Client: What are the two sequences?

Consultant: The target is the DNA sulfur modification protein DndE from a Poribacteria bacterium: MRLNRIQISEDSRNKLSILKGRTGLLPNVLSRIGLMLSLTEANEPVLDVDTTDGSEFNRFTLMGEWDSLIIALLEERGSVNGMIKDNDTLVKYFRAHLNRGVLLLYSRVKGIEDLVNLLP

The starting binder is a nanobody, numbered sequentially rather than by an antibody scheme: QVQLQESGGGLVQAGGSLRLSCTVSGRTSSNYSLGWFRQAAGKGREFVAAMFWGDGDTYHTDSVKGRFTISKDSAKNTMYLQMNSLKPEDTAVYYCAHNEDGYYLGRESDVDNWGQGTQVTVSS

The two are predicted to dock like this:
């Protein structure tokens, strides 16, 4: 994926701030958990062109050691489901999963103890 | 708790140089962004330059490119802003800014902690 600055929606930015308060985890860690949670959902996320009005992550700090794994999972699923055709669609697919992952965390996690119940 | 201690502001003639310092204390995370915003009289606070502490990646606004350089001394937990070829338009209060969230600094809302500010005045 040719993207080193990962812009998120303002809605996701605000939810990550609330989740930080609920869990004590930093937004970059919460975003990794959210990405993995979104990848467990059977339905494809909605691709939204307005998702870039929030803050930007540094990709190194956001993804850490999980960069290659998360991108491989997105590429496999997105290619099989016809969601990815090039780098531009891979980037949109990545952002859609990130924003959906943040929403799923926000709805399911009231405190750090709820993290153990996120996956089926 | 993160605390930011700024120093190095002052009065300098146009074309001169000045070095600002920001020392970080009281933090428990090793992974943060540190940078500078400035506020000229009667204006809003604007982004100047920043770095990601861990990888040393630096970035700055276009108006200071080639003139201002960010560096660090990891042993002292101190970031420096070397300001060269100073112009009267660089006159402002300079604020150290910090976050631990993984975000690029660019908007005031990205800042978790501010320093007290240090005045830089560039005379013609």
């Amino acid at each position: 994926m040719r993207l080193n600055r990962i812009q998120i929606s303002e809605d996701s930015r605000n939810k990550l701030s609330i989740l930080k308060g609920r869990t004590g985890l930093l937004p970059n860690v919460l975003s990794r958990i959210g990405l993995m949670l979104s990848l467990t959902e059977a339905n494809e996320p909605v691709l939204d062109v307005d998702t870039t009005d929030g803050s930007e992550f540094n990709r190194f700090t956001l993804m850490g050691e999980w960069d290659s794994l998360i991108i491989a999972l997105l590429e496999e699923r997105g290619s099989v489901n016809g969601m990815i055709k090039d780098n531009d669609t891979l980037v949109k697919y990545f952002r859609a999963h990130l924003n959906r992952g943040v929403l799923l965390l926000y709805s399911r996690v009231k405190g750090i103890e709820d993290l153990v119940n996120l996956l089926p | 708790q993160v605390q930011l201690q700024e120093s190095g502001g002052g009065l300098v003639q146009a074309g001169g140089s000045l070095r600002l310092s920001c020392t970080v204390s009281g933090r428990t995370s090793s992974n943060y962004s540190l940078g500078w915003f400035r506020q000229a009289a009667g204006k809003g606070r604007e982004f100047v330059a920043a770095m990601f502490w861990g990888d040393g990646d630096t970035y700055h606004t276009d108006s200071v490119k080639g003139r201002f350089t960010i560096s660090k001394d990891s042993a002292k937990n101190t970031m420096y802003l070397q300001m060269n070829s100073l112009k009267p338009e660089d006159t402002a209060v300079y604020y150290c800014a910090h976050n631990e969230d993984g975000y690029y600094l660019g908007r005031e809302s990205d800042v978790d902690n501010w320093g007290q500010g240090t005045q830089v005045t560039v005379s013609s």

Client: Where does it sit?

Consultant: Mainly through CDR3, it covers the target's strand residues Ser55 to Asn58 and a neighbouring helical surface that includes Arg13, Lys20 and Pro27. All structures and outcomes here are computed, not measured. Each mutant is compared with the reference, the best design so far.

Client: Take aspartate 101 to glycine and serine 109 to tyrosine, in CDR3. Asp101 pairs with the target's Lys20 and touches Pro27; Ser109 makes a backbone hydrogen bond with its Arg13.

Consultant: This mutant comes out ahead in the prediction and becomes the reference. Gly101 bonds backbone to backbone with the target's Asn28, while Tyr109 lies against its Glu10 and Arg13. These gains may outweigh the lost salt bridges, though neither mutation can be credited alone.

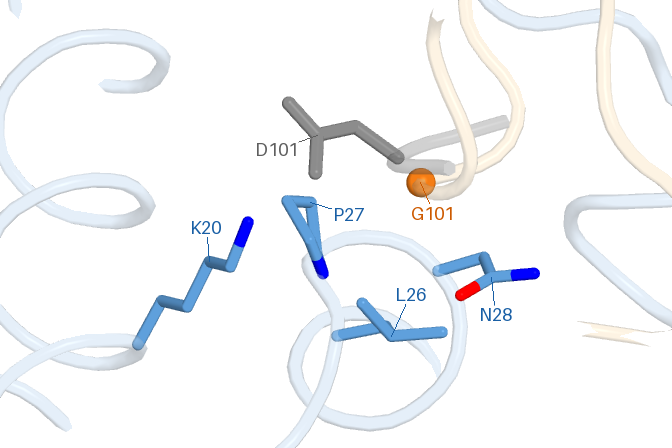
Aspartate 101 to glycine near the target's Lys20, Pro27 and Asn28, with the old side chain gray, the new orange and target residues blue. In every panel, a dashed line is a polar contact in that particular model; a bond that most other predictions lack is treated as absent in the text.

Client: What about serine 29 to phenylalanine, asparagine 31 to aspartate, aspartate 55 to glutamine and glycine 106 to arginine? Asn31 in CDR1 touches the target's Thr61, Asp55 in CDR2 grazes its Asn58, and the others make no lasting contact.

Consultant: Predicted affinity is higher, so all four carry forward. Gln55 hydrogen-bonds to the target's Asn58 and Thr61 and rests on Phe60. Arg106 forms a salt bridge with the target's Glu56, despite its positive Arg5 nearby. Phe29 and Asp31 only brush the surface, so the two longer polar side chains are the likelier contributors.

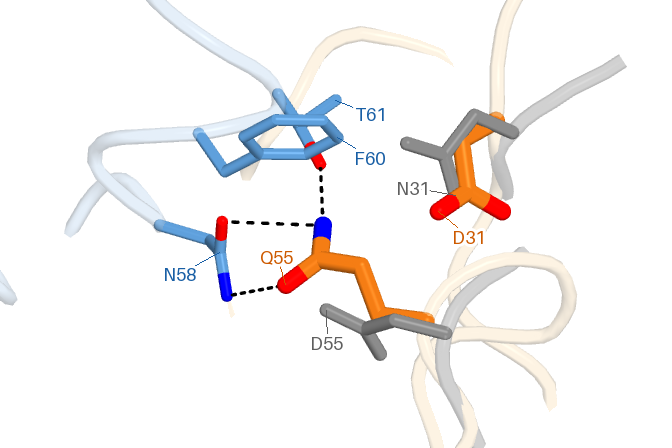
Aspartate 55 to glutamine and asparagine 31 to aspartate, with the target's Asn58, Phe60 and Thr61.

Client: And aspartate 57 to glutamine, with glycine 101, tyrosine 104 and arginine 107 each to threonine? On the target, Asp57 grazes Asn58, Gly101 bonds to Asn28, Tyr104 covers Arg5 and Glu56 through Asn58, and Arg107 bonds to Asp53's backbone.

Consultant: The modelled interaction gets much weaker. Gln57 gains a hydrogen bond and Thr101 keeps the backbone bond, but Thr104 reaches only the target's Glu56, and Thr107 loses contact. Threonine is probably too short to cover what Tyr104 does.

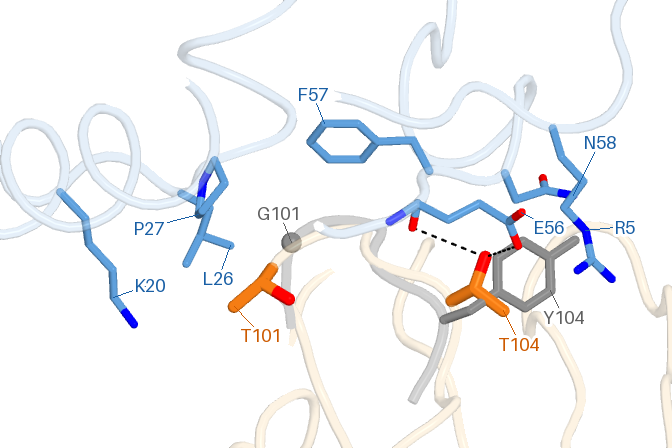
Tyrosine 104 and glycine 101 to threonine, with the target's Arg5, Pro27, Glu56, Phe57 and Asn58.

Client: How about serine 30 to threonine, glycine 101 to alanine, arginine 107 to lysine and aspartate 112 to proline? Ser30 and Gly101 bond to the target's Asn28, Arg107 to its Asp53, and Asp112 pairs with its Lys20.

Consultant: That comes out behind in the prediction. Ala101 and Lys107 preserve the old bonds, whereas Thr30 and Pro112 make no lasting contact. Proline cannot balance lysine's charge, which may be part of the cost.

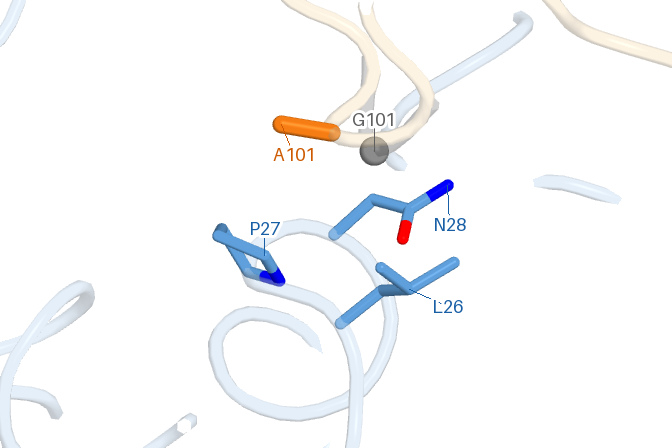
Glycine 101 to alanine beside the target's Leu26, Pro27 and Asn28.

Client: Consider tyrosine 103 to arginine and tyrosine 109 to methionine. Tyr103 lies against the target's Pro27, Ser55 and Phe57, and Tyr109 against its Arg13.

Consultant: Predicted affinity is much lower. Met109 keeps the Arg13 contacts, but Arg103 no longer touches Pro27. A flexible, charged chain probably fills this partly hydrophobic spot less well than a flat ring.

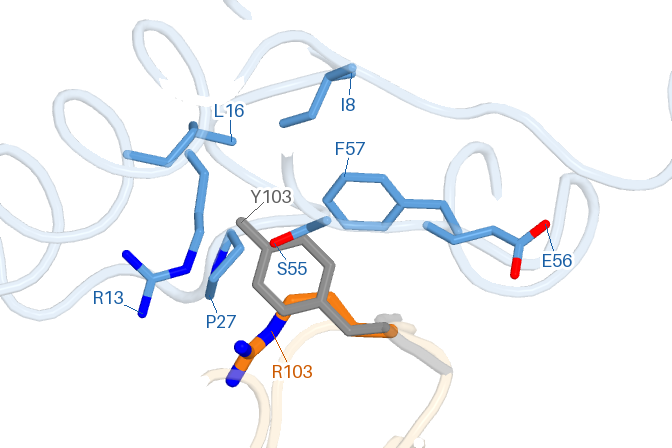
Tyrosine 103 to arginine among the target's Arg13, Pro27, Ser55 and Phe57.

Client: Suppose we change serine 30 to aspartate and tyrosine 104 to leucine. Ser30 bonds to the target's Asn28; Tyr104 covers its Arg5 and strand, with a hydrogen bond to Asn58.

Consultant: Predicted affinity is about the same, and the reference stays. Both of those hydrogen bonds go, though the binder's Asp57 gains one to Asn58. Leu104 touches the same four target residues as tyrosine and keeps the backbone bond to Glu56. Unlike threonine, it seems to offer enough hydrophobic bulk.

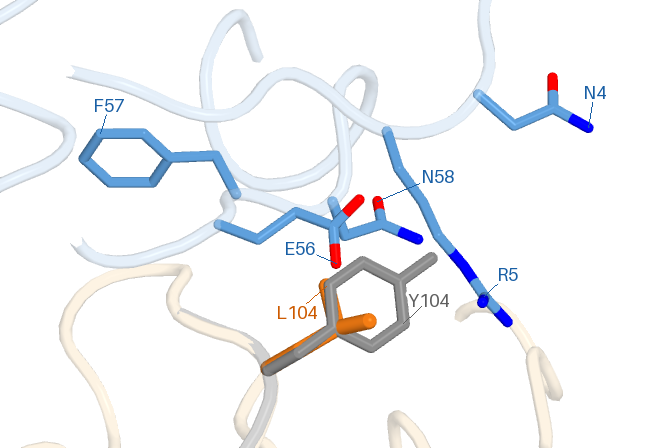
Tyrosine 104 to leucine against the target's Arg5, Glu56, Phe57 and Asn58.

Client: What of glutamine 55 to aspartate, with arginine 106, tyrosine 109 and aspartate 112 each to glycine? On the target, Gln55 touches Asn58, Phe60 and Thr61, while the others meet Glu56, Arg13 and Lys20, respectively.

Consultant: It falls far behind in the prediction. Asp55 retains only the Asn58 bond, Gly109 only a backbone bond, and the salt bridges to Glu56 and Lys20 vanish. New ones form elsewhere, but apparently cannot replace so many side-chain contacts.

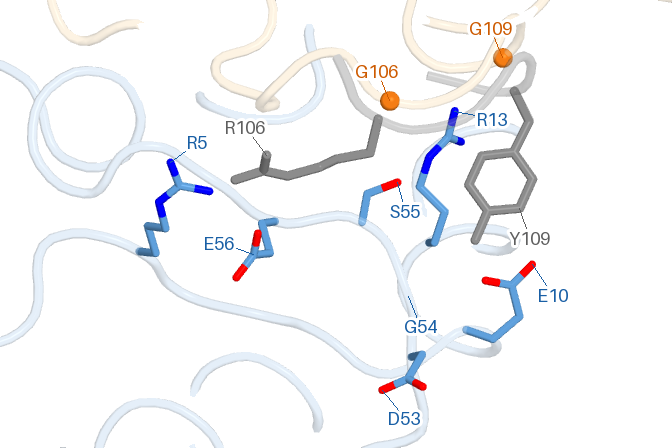
Tyrosine 109 and arginine 106 to glycine, with the target's Arg5, Glu10, Arg13 and Glu56.

Client: And aspartate 57 to glutamate with valine 111 to isoleucine? Asp57 in CDR2 just brushes the target's Asn58, and Val111 has no lasting target contact.

Consultant: The modelled interaction gets stronger, making this the reference. Glu57 forms a salt bridge with the target's Arg5 and a hydrogen bond with Asn58, probably because its extra carbon extends the acid's reach. The binder's Arg107 also shifts to the target's Glu10 and Ser55. Ile111 stays out of contact, though an indirect effect is possible.

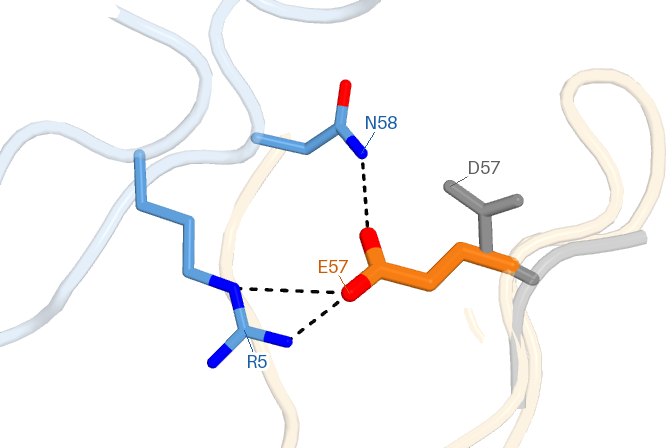
Aspartate 57 to glutamate beside the target's Arg5 and Asn58.

Client: Take glutamate 57 to proline, tyrosine 103 to isoleucine, tyrosine 109 to glutamate and aspartate 110 to tryptophan. Glu57 holds the target's Arg5 and Asn58, both tyrosines lie on its Arg13, and Asp110 bonds to its Ser55.

Consultant: This comes out far behind in the prediction. Its placement on the target is too uncertain to describe contacts or single out a cause.

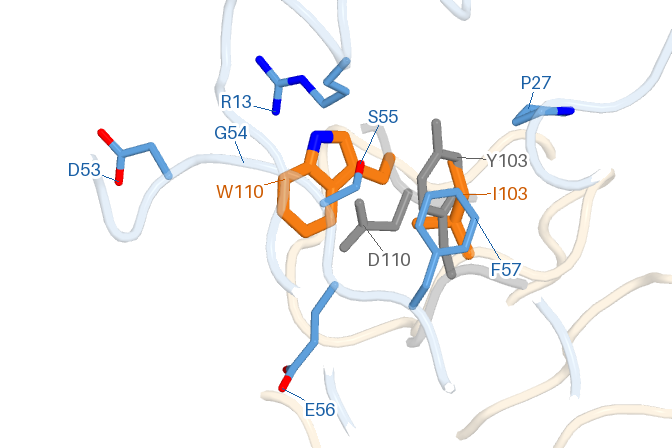
Tyrosine 103 to isoleucine and aspartate 110 to tryptophan, with the target's Arg13, Pro27, Ser55 and Phe57.

Client: How do serine 30 to leucine and tyrosine 103 to valine fare? Ser30 bonds to the target's Asn28, and Tyr103 now spans its Arg13, Pro27, Ser55 and Phe57.

Consultant: The modelled interaction is far weaker. Leu30 loses contact, Val103 reaches only Ser55 and Phe57, and the binder's Gly101 loses its backbone bond. Hydrophobicity alone seems insufficient at 103 without the ring's breadth.

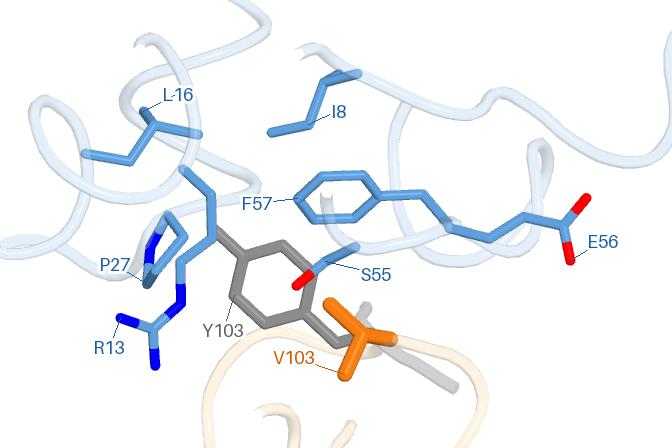
Tyrosine 103 to valine among the target's Arg13, Pro27, Ser55 and Phe57.

Client: What about aspartate 31 to glycine and tyrosine 109 to serine? Asp31 grazes the target's Thr61; Tyr109 rests on its Arg13 and bonds to Asn14.

Consultant: Predicted affinity drops sharply. Gly31 still grazes Thr61, but Ser109 keeps only the backbone bond to Arg13. Losing the tyrosine's cover of this helix is the likelier cause, although the binder's Ser30 also loses its hydrogen bond.

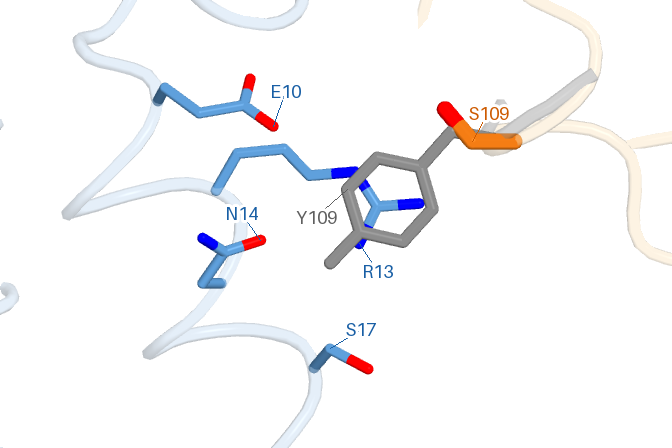
Tyrosine 109 to serine near the target's Glu10, Arg13 and Asn14.

Client: And glycine 101 to aspartate with tyrosine 103 to arginine? Gly101 bonds to the backbone of the target's Asn28, and Tyr103 reaches from its strand to Arg13 and Pro27.

Consultant: The prediction puts this far behind. Asp101 touches the target's Leu26, Pro27 and Asn28, but the backbone bonds from the binder's 101 and 102 disappear. Arg103 meets only the strand. The loop probably seats less snugly.

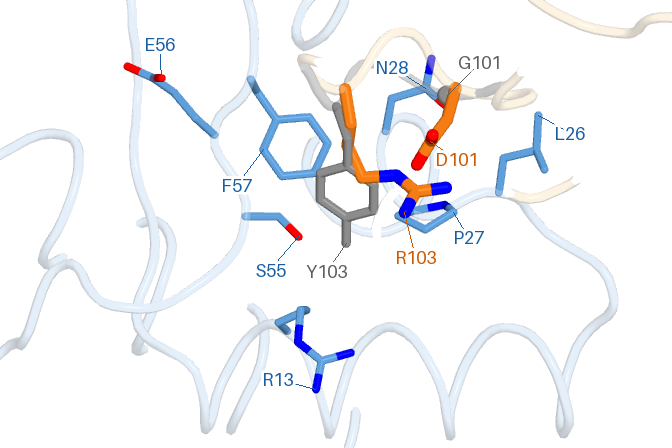
Glycine 101 to aspartate and tyrosine 103 to arginine, with the target's Arg13, Pro27, Asn28 and Phe57.

Client: Consider phenylalanine 52 to leucine and tyrosine 103 to lysine. Phe52 in CDR2 rests on the target's Asn58, and Tyr103 makes those same four contacts.

Consultant: Much lower affinity is predicted. Leu52 preserves its contact, while Lys103 loses the target's Arg13 and Pro27. Valine loses them too, so the missing ring is a more general explanation than charge repulsion.

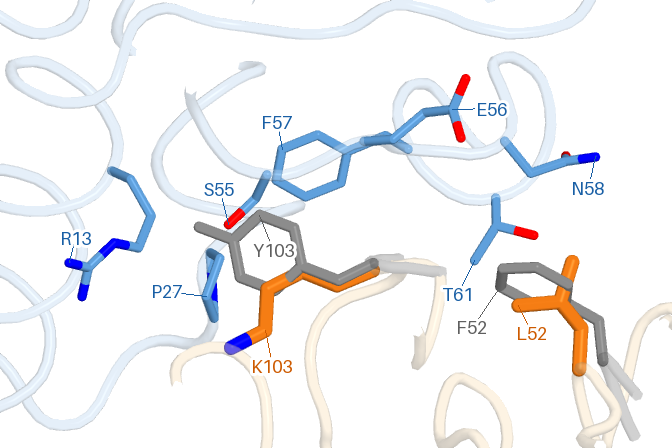
Tyrosine 103 to lysine and phenylalanine 52 to leucine, with the target's Arg13, Pro27, Phe57 and Asn58.

Client: What happens with arginine 106 to proline and arginine 107 to serine? They pair with the target's Glu56 and Glu10, respectively.

Consultant: The modelled interaction weakens greatly. Neither replacement holds a target contact, and the binder's Tyr109 slips off the target's Arg13 and Asn14, keeping only its backbone bond. The arginines may both match the acids and position the loop.

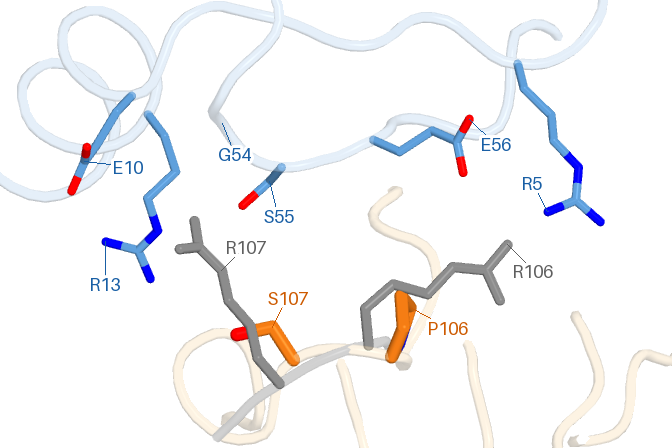
Arginine 106 to proline and arginine 107 to serine, with the target's Glu10, Ser55 and Glu56.

Client: And glutamate 57 to glycine with aspartate 110 to valine? Glu57 holds the target's Arg5 and Asn58; Asp110 bonds to its Ser55.

Consultant: Predicted affinity is far lower. Gly57 loses contact and Val110 only skims Ser55. Neither side chain can accept a hydrogen bond, which probably matters on these polar patches.

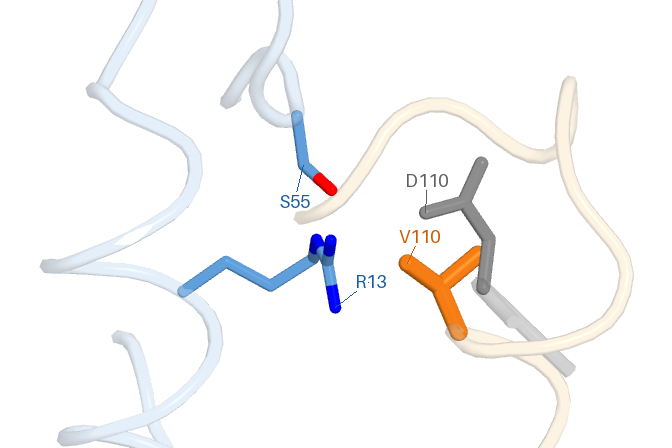
Aspartate 110 to valine beside the target's Arg13 and Ser55.

Client: Which design is best overall?

Consultant: The reference that gained Glu57 and Ile111. It also carries Phe29, Asp31, Gln55, Gly101, Arg106 and Tyr109, and comes out far ahead of the start in the prediction, with a confidently modelled interface.

Its sequence is: QVQLQESGGGLVQAGGSLRLSCTVSGRTFSDYSLGWFRQAAGKGREFVAAMFWGQGETYHTDSVKGRFTISKDSAKNTMYLQMNSLKPEDTAVYYCAHNEGGYYLRREYDIDNWGQGTQVTVSS

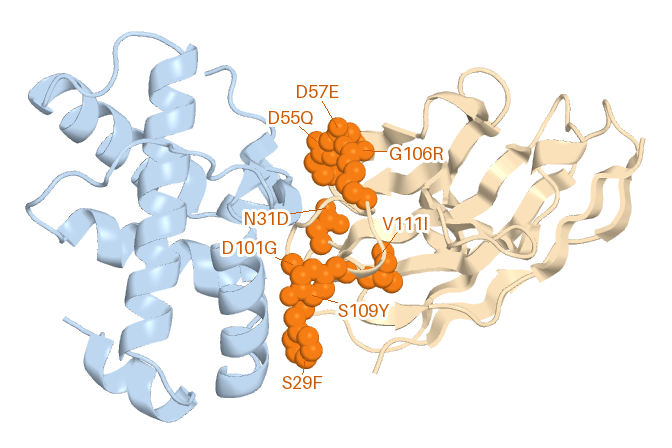
The final complex, with the target pale blue, the binder pale orange and side chains that differ from the start as orange spheres.

Client: So what does this target want?

Consultant: The predictions favor a CDR3 that bonds backbone to backbone with the target's Asn28, Asn58 and Glu56, through the binder's Gly101, Gly102 and Tyr104. They favor tyrosine at 103 to span helix and strand, tyrosine or leucine at 104, and tyrosine at 109 over the target's Arg13.

Around these, they favor matched charges: the binder's Glu57, Arg106, Arg107 and Asp112 facing the target's Arg5, Glu56, Glu10 and Lys20, respectively. The binder's Gln55 and Asp110 add hydrogen bonds.

Because mutations come in groups, individual roles remain inferences. Still, the predictions argue against losing the ring at 103, shrinking 104 or 109 to a small residue, or removing the side chains that form salt bridges in this design.